The target is the diphtheria toxin repressor from Actinomycetes.

Target sequence: MTADVTRVTEDYLRLIWQSRDWPDGQRRPTTGSLAAALGVTPSTVSANLKKLAGRQLIDYEPYGAIALTGEGEKIALHVVRRRRIIETFLVRQLGVEWDEVLDEADRLEHVVSERLIGRLDEILGHPAVDPHGDPIPRPGQAGEPSAVVLSSCVSGDSVQVVRVSDMNTDILRFLSGRGIGLGTTLVVEVEMSATGLMRVRHGERVAELSAPIAAAVLVVPASGAGVQQSPPDRDGPDRDNPAAEDGVTTTGR

Starting nanobody, numbered sequentially along the chain: QLQLVESGGGLVQPGGSLRLSCEASGFTSNVLYTYWYRQAPGKQRELVAFITNSGSMGYADSVKGRFTISRDNAKNTVYLQMNSLRPEDTAIYYCAKLVPPSGAAYEYWGKGTPVTVSS

Modelled complex:
Amino acid sequence: MTADVTRVTEDYLRLIWQSRDWPDGQRRPTTGSLAAALGVTPSTVSANLKKLAGRQLIDYEPYGAIALTGEGEKIALHVVRRRRIIETFLVRQLGVEWDEVLDEADRLEHVVSERLIGRLDEILGHPAVDPHGDPIPRPGQAGEPSAVVLSSCVSGDSVQVVRVSDMNTDILRFLSGRGIGLGTTLVVEVEMSATGLMRVRHGERVAELSAPIAAAVLVVPASGAGVQQSPPDRDGPDRDNPAAEDGVTTTGR
Amino acid sequence: QLQLVESGGGLVQPGGSLRLSCEASGFTSNVLYTYWYRQAPGKQRELVAFITNSGSMGYADSVKGRFTISRDNAKNTVYLQMNSLRPEDTAIYYCAKLVPPSGAAYEYWGKGTPVTVSS
């Protein structure tokens, strides 16, 4: 009973937070998207959103935006951190495949104690990212690299995969089956078309990606770009576009 | 063999500056990120800064405005310029690189370089 309520609260807050954790801005939480992700009806979602708003964990208006409050975000970040540490441990220490780990993490993320999470984190060496390239949130930590969705790239672009959405296991399996993962260099041969297909080349292999798959992959320009230091500013790295946060200073002497 | 060698640490007064270097050998183009971590006595290791192959950078809140990460690809070296140093910056600083072997991301670590900030 109490454990089930805590689990439901954590799932909603995590999903609301994760919907903003992608640079394309098209992953806004809606009653429909939450219902699909949780496998429940939209009316069930609406009822739970009202409860979360009554607890001051979200700001929610019918037909309006769903946003976390400061307290809601604090809870969401703790859940996200716990999940990403568990996934990292399962993959790195127990050999679980990166496309299979989500089911195990779903079972564990609500029940593993913070003491045990701290021990897992220590064994892992306090990793910066999980197996999918997702930043593991920590108080005061650096932001994530500025990266763009693969679906926004144009013909001729050469890019490196730095992050893949873990929200859909079928996408992870599709990419693995084509030899595409973190660190893979892709050349965009045909940019996203009106039919929603993009063609990329990895070595001598070619893959055609649907819009949902290409939008689930974050990339940066492939190597060869010069790096310059820029004076640090008030803002952390922008997760939407690398050009906004690029450094411009060389530190040679 | 894969190797990361940090250098440039030492003793410095508050308000001073140091530049750390991390020279890499044996790594392939699959490297995703290079990190600087630090570990103060009695504390957990924490991420200080990162840089990607494309030059995207990030910093922990505690060092924003004071530390700058950079790289020289010709020398396979990543730097951490540390300015306006404070006693709480005292730590062993580690360079790490994130490498994705067979479907999993792994962090390879250097041995660290000590930094002491004291009067």

All structures here are modelled, and every verdict on binding is a prediction drawn from them rather than a measurement.

Trial 1 makes M57T in the binder's CDR2, where Met57 has no lasting contact with the target. In this binder, M57T greatly boosts predicted binding, and the variant becomes the running best. Thr57 only grazes target Pro242, and the binder shifts its pose. The short, branched side chain may help CDR2 sit more favorably, but so light a contact does not explain the size of the gain.

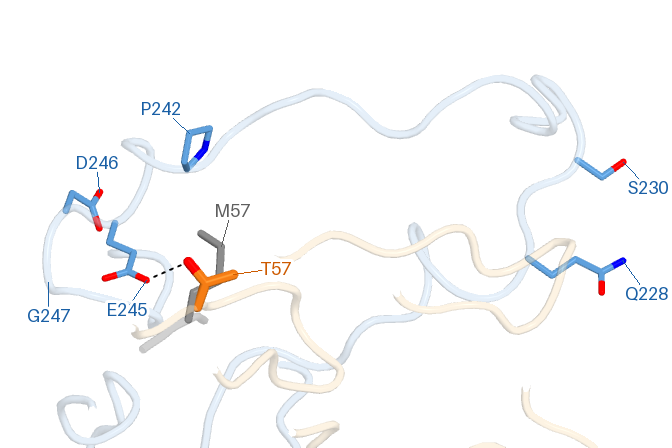
M57T, with the old side chain in gray, the new one in orange, and target residues including Pro242, Glu245 and Asp246 in blue. Each close-up shows one of several predicted models, with close polar atoms joined by dashes; the text goes by what most predictions agree on, which may be fewer bonds.

Trial 2 makes G58K in CDR2, where Gly58 lightly brushes target Ala142. One would expect the G58K variant, compared with the running best, to bind the target more weakly, so Gly58 stays. Lys58 lies against target Glu144 and Pro145 in an altered pose. A lysine beside a glutamate looks attractive, but no salt bridge appears, and making room for the side chain may cost more than its contacts return.

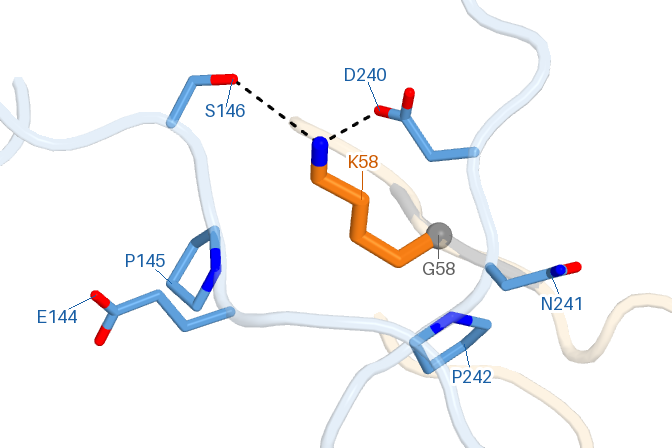
G58K, with the old binder laid onto the new pose, near target Glu144, Pro145 and Ser146.

Trial 3 makes G58N, replacing the same glycine beside target Ala142. Relative to the running best, predicted binding deteriorates sharply, and the change is set aside. The variant has no reliable pose from which to read contacts. Since both lysine and asparagine do worse, the position may depend on glycine's small size or backbone freedom.

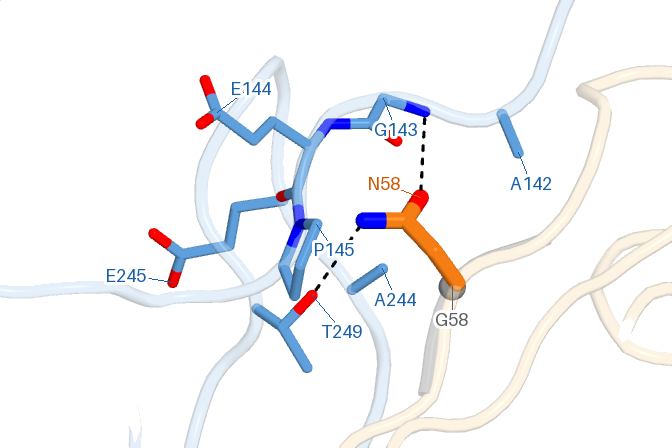
G58N beside the target stretch from Ala142 to Pro145.

Trial 4 makes Y106F in CDR3, where Tyr106 rests against target Arg92. The Y106F variant is one to drop, as it is predicted to bind the target far worse. The model cannot place this binder with confidence. Phenylalanine keeps the ring and lacks only the hydroxyl, which suggests a role for that polar group, although the contact with Arg92 does not reveal what it is.

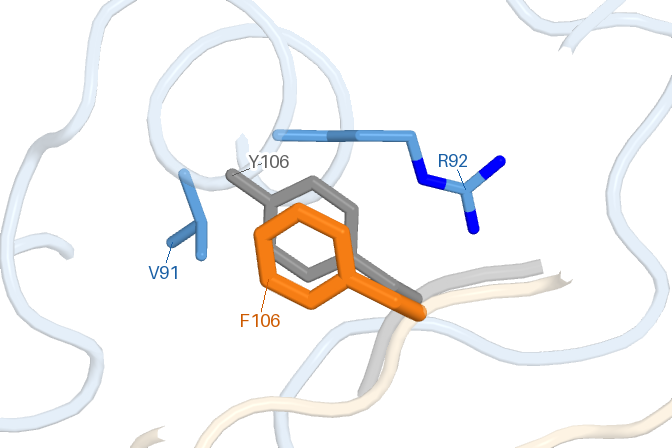
Y106F with target Val91 and Arg92.

Trial 5 combines T52F in CDR2 with Y106F in CDR3. Thr52 sits against target Pro145, and Tyr106 against target Arg92. If we introduce both, what we expect to see is much looser binding, so neither is kept. No dependable pose emerges. Y106F already produces a large loss alone, so the trial shows only that a bulky ring at position 52 does not rescue it.

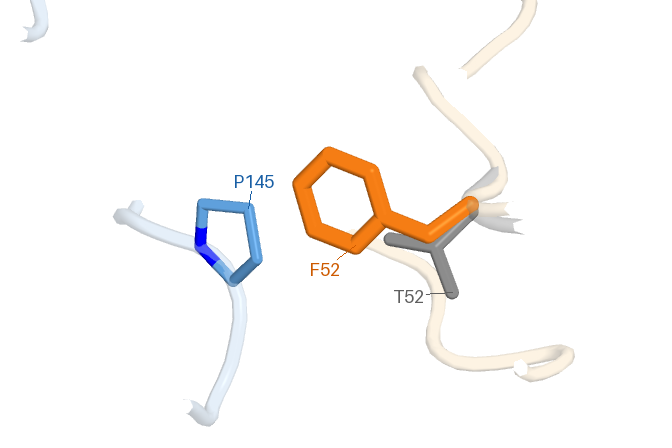
T52F, with the variant laid onto the earlier design's pose, beside target Pro145.

Trial 6 makes G58R at the CDR2 glycine that skims target Ala142. In this binder, G58R reduces predicted binding, and the running best stands. The pose moves, and Arg58 lies along target Gly143, Glu144 and Pro145, hydrogen bonding to the Glu144 backbone and to Ser146. These added contacts bring no net benefit. All three replacements fit the idea that a side chain here disturbs how CDR2 meets this target loop, with the long, flexible ones perhaps adapting better than asparagine.

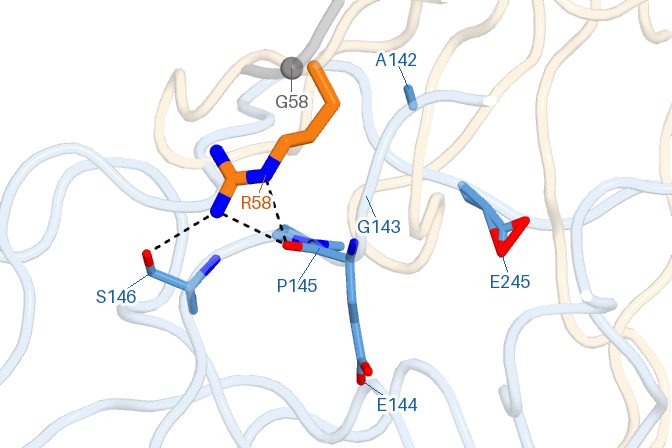
G58R alongside target residues Ala142 to Ser146.

Trial 7 pairs Y35W in CDR1 with A104M in CDR3. Tyr35 contacts target Ala128, while Ala104 lightly touches target Val91, Trp98 and Pro131. One would expect this variant, compared with the running best, to bind the target far more weakly, and it is not carried forward. Its placement is too uncertain to assign new contacts. Both changes add bulk where the binder already meets the target, so crowding is plausible, but either could be responsible.

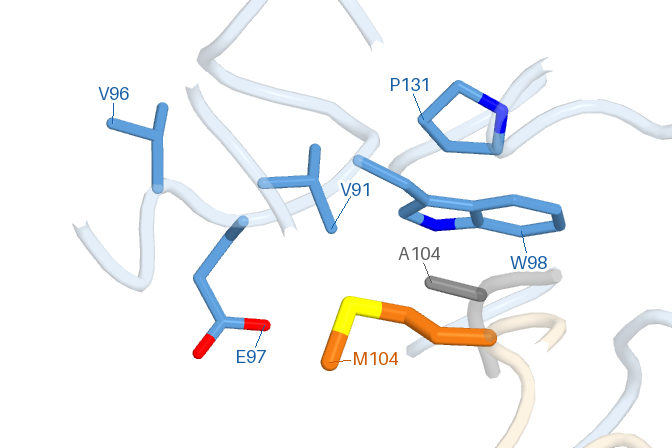
A104M among target Val91, Trp98 and Pro131.

Trial 8 makes Y33M in CDR1, where Tyr33 lies against both target Pro145 and Val162. Relative to the running best, computed binding deteriorates, so Tyr33 is retained. In the shifted pose, Met33 keeps the contact with Pro145 and loses Val162. The broad aromatic ring probably spans these two nonpolar residues better than a narrow, flexible chain can.

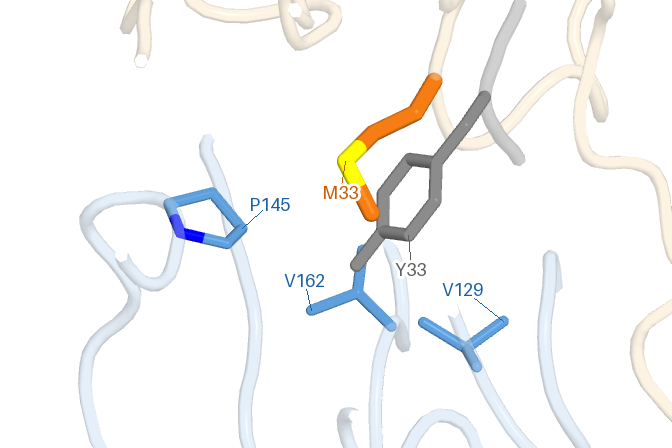
Y33M with target Val129, Pro145 and Val162.

Trial 9 pairs S54A in CDR2 with S102R in CDR3. Ser54 rests on target Pro221, and Ser102 has no consistent partner. The variant is a keeper, predicted to bind the target better, and both changes join M57T in the running best. The pose adjusts, leaving Ala54 in faint contact with Pro221 and Arg102 just reaching target Glu97 and Trp98. A positive charge near Glu97 may help, but the trial cannot divide the credit between the two changes.

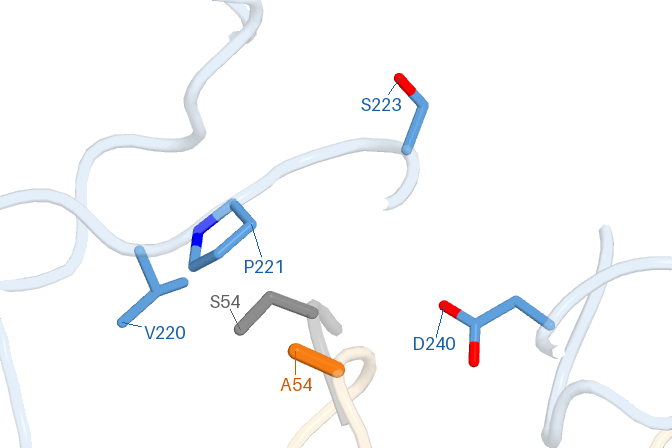
S54A near target Val220, Pro221 and Ser223.

Trial 10 makes G26W and T28Q in CDR1, where neither Gly26 nor Thr28 holds a stable contact with the target. If we introduce the pair, the prediction is much looser binding, and both are discarded. The new side chains find no steady partners either, but the binder moves and other contacts disappear: binder Leu32 leaves target Gln160, binder Tyr33 leaves target Val162, and binder Pro100 leaves target Gly183. The damage appears indirect, perhaps because one or both changes reshape CDR1.

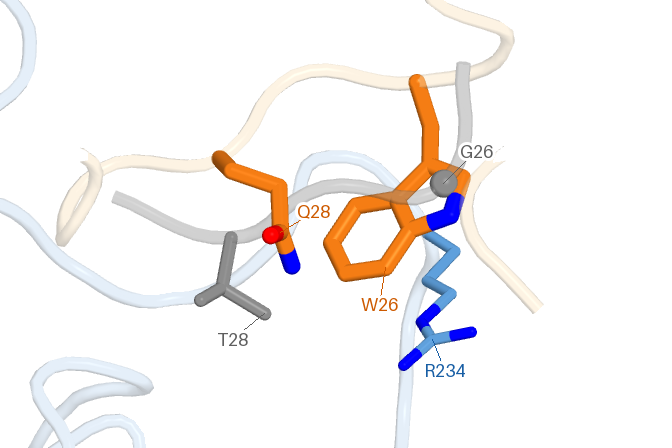
G26W and T28Q, with the old binder laid onto the new pose and target Arg234 drawn.

Trial 11 makes L32W in CDR1, where Leu32 nestles against target Gln160, Val162 and Leu182. In this binder, L32W severely reduces predicted binding, so Leu32 stays. The model gives no trustworthy arrangement of the complex. Leucine seems well sized for this largely nonpolar patch, and the much larger indole ring probably cannot fit in its place.

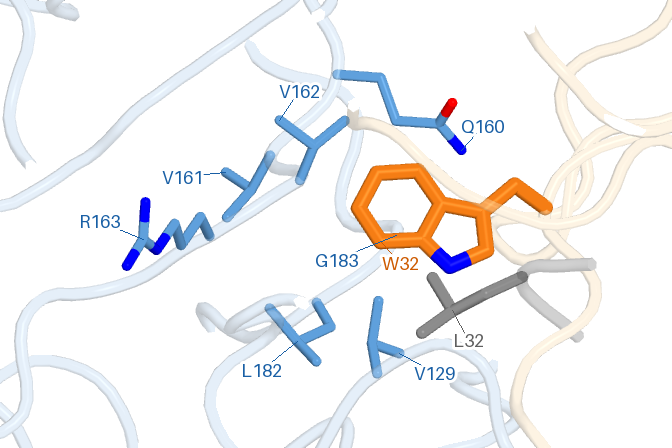
L32W with target Gln160, Val162 and Leu182.

Trial 12 makes P101R in CDR3, where Pro101 has no persistent contact with the target. One would expect the P101R variant, compared with the running best, to bind the target more tightly, and it takes over as the running best. Arg101 has no persistent contact either, so its own interactions do not explain the gain. The pose shifts, however, and neighboring Arg102 now forms a salt bridge with target Glu97 and a hydrogen bond from its backbone to target Trp98. Removing proline's backbone constraint may let CDR3 settle more closely, though the added charge could also contribute.

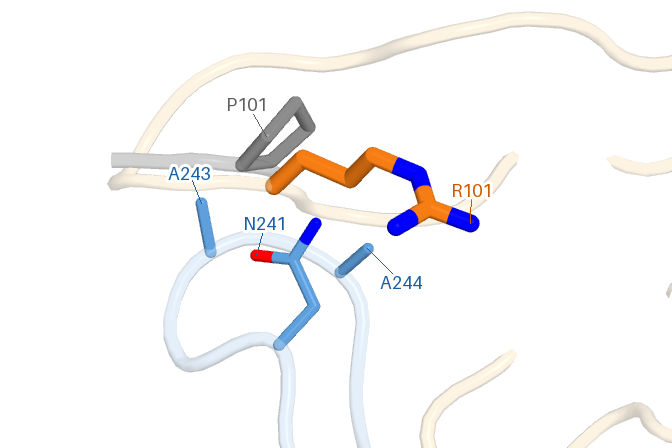
P101R with target Asn241, Ala243 and Ala244.

Trial 13 makes G103R in CDR3, where Gly103 shares a backbone-to-backbone hydrogen bond with target Leu182. Relative to the running best, modelled binding deteriorates greatly, and the change is rejected. Arg103 preserves that bond and adds contacts with target Trp98 and Gly181, but the pose changes. Target Trp98 loses its hydrogen bond with the backbone of binder Arg102 and its contact with binder Ala104, and the salt bridge between binder Glu107 and target Arg92 breaks. A third consecutive arginine may unsettle the loop through its length and charge.

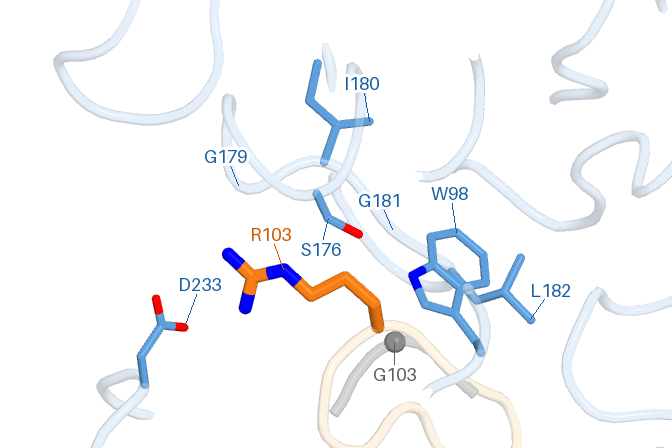
G103R among target Trp98, Gly181 and Leu182.

Trial 14 combines N30V and Y33L in CDR1. Asn30 makes glancing contact with target Gln160, Ala244 and Glu245, while Tyr33 spans target Pro145 and Val162. The variant is one to drop, with far worse binding predicted. In the new pose, Val30 only brushes Gln160, and Leu33 grazes Pro145 without reaching Val162. The loss of Val162 echoes Y33M and supports a preference for the ring at position 33, although N30V may share the blame.

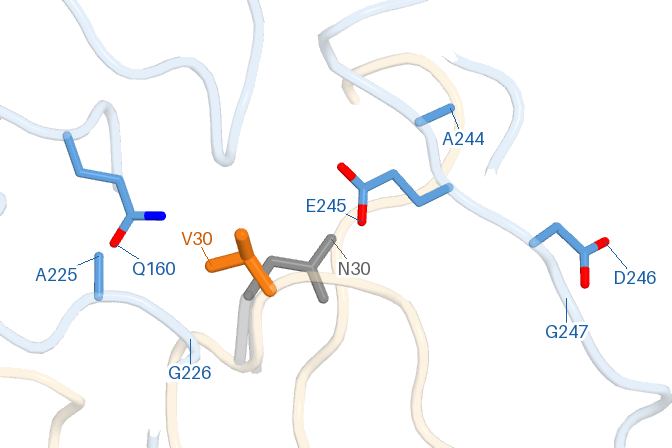
N30V near target Gln160, Ala244 and Glu245.

Trial 15 makes G103L at the CDR3 glycine whose backbone pairs with that of target Leu182. If we introduce G103L, what we expect to see is roughly steady binding, so the running best keeps Gly103. Leu103 retains the backbone bond and lies against target Trp98, Ser176, Gly179, Ile180 and Gly181. As the pose shifts, binder Leu32 gains contact with target Val162, binder Ala105 meets target Leu182, and binder Tyr106 hydrogen bonds to the backbone of target Val91. The backbone of binder Arg102 loses its bond to target Trp98. The gains may simply offset the cost of rearranging. Since leucine is tolerated, arginine's trouble here probably involves more than having a side chain.

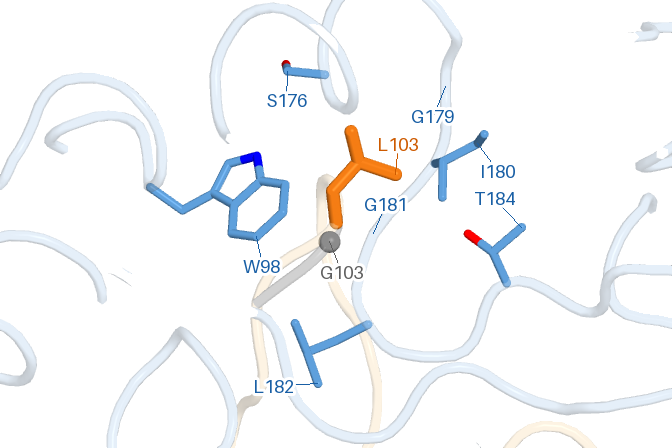
G103L with target Trp98, Ser176 and the stretch from Gly179 to Leu182.

The best design overall comes from trial 12. It carries S54A, M57T, P101R and S102R, has a confidently modelled interface, and is predicted to bind far better than the starting nanobody.

Final sequence: QLQLVESGGGLVQPGGSLRLSCEASGFTSNVLYTYWYRQAPGKQRELVAFITNAGSTGYADSVKGRFTISRDNAKNTVYLQMNSLRPEDTAIYYCAKLVPRRGAAYEYWGKGTPVTVSS

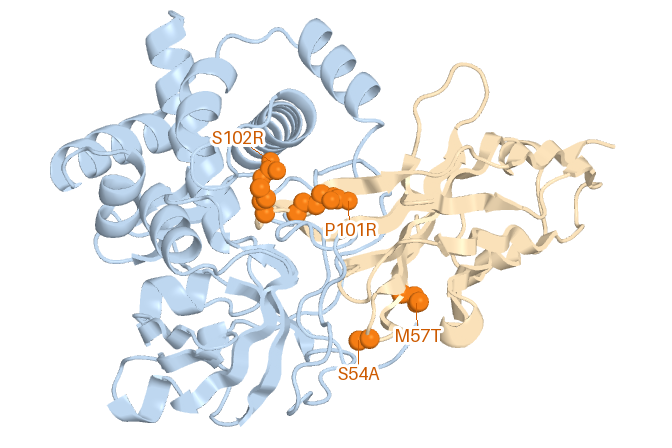
The whole final complex, with the target in pale blue, the binder in pale orange, and the side chains changed by S54A, M57T, P101R and S102R as orange spheres.

For this target, the predictions favor well-fitted packing from CDR1 and CDR2. That means a medium-sized aliphatic residue at binder position 32, against target Gln160 and Leu182, and a tyrosine ring at 33, across target Pro145 and Val162. Binder Phe50 and Thr52 meet the target loop from Ala142 to Pro145, where glycine is preferred at binder position 58. Threonine is favored over methionine at 57 despite making almost no contact. The framework also takes part, with Tyr37 and Asp61 hydrogen bonding to the backbones of target Ala128 and Gly140 respectively, though no trial varies them.

In CDR3, the predictions favor Tyr106, hydroxyl included, against target Arg92, and arginine over proline at 101. The best model pairs binder Arg102 with target Glu97 and binder Glu107 with target Arg92, although neither salt bridge is tested alone. Binder position 103 bonds to target Leu182 through its backbone and accepts glycine or leucine.

The predictions argue against tryptophan at binder position 32, removing the ring at 33 or the hydroxyl at 106, long or polar side chains at 58, and arginine at 103. They also disfavor enlarging 35 and 104 together, or 26 and 28 together. Above all, they favor changes that preserve the fit of the whole interface, since extra contacts at one residue repeatedly bring no gain in predicted binding.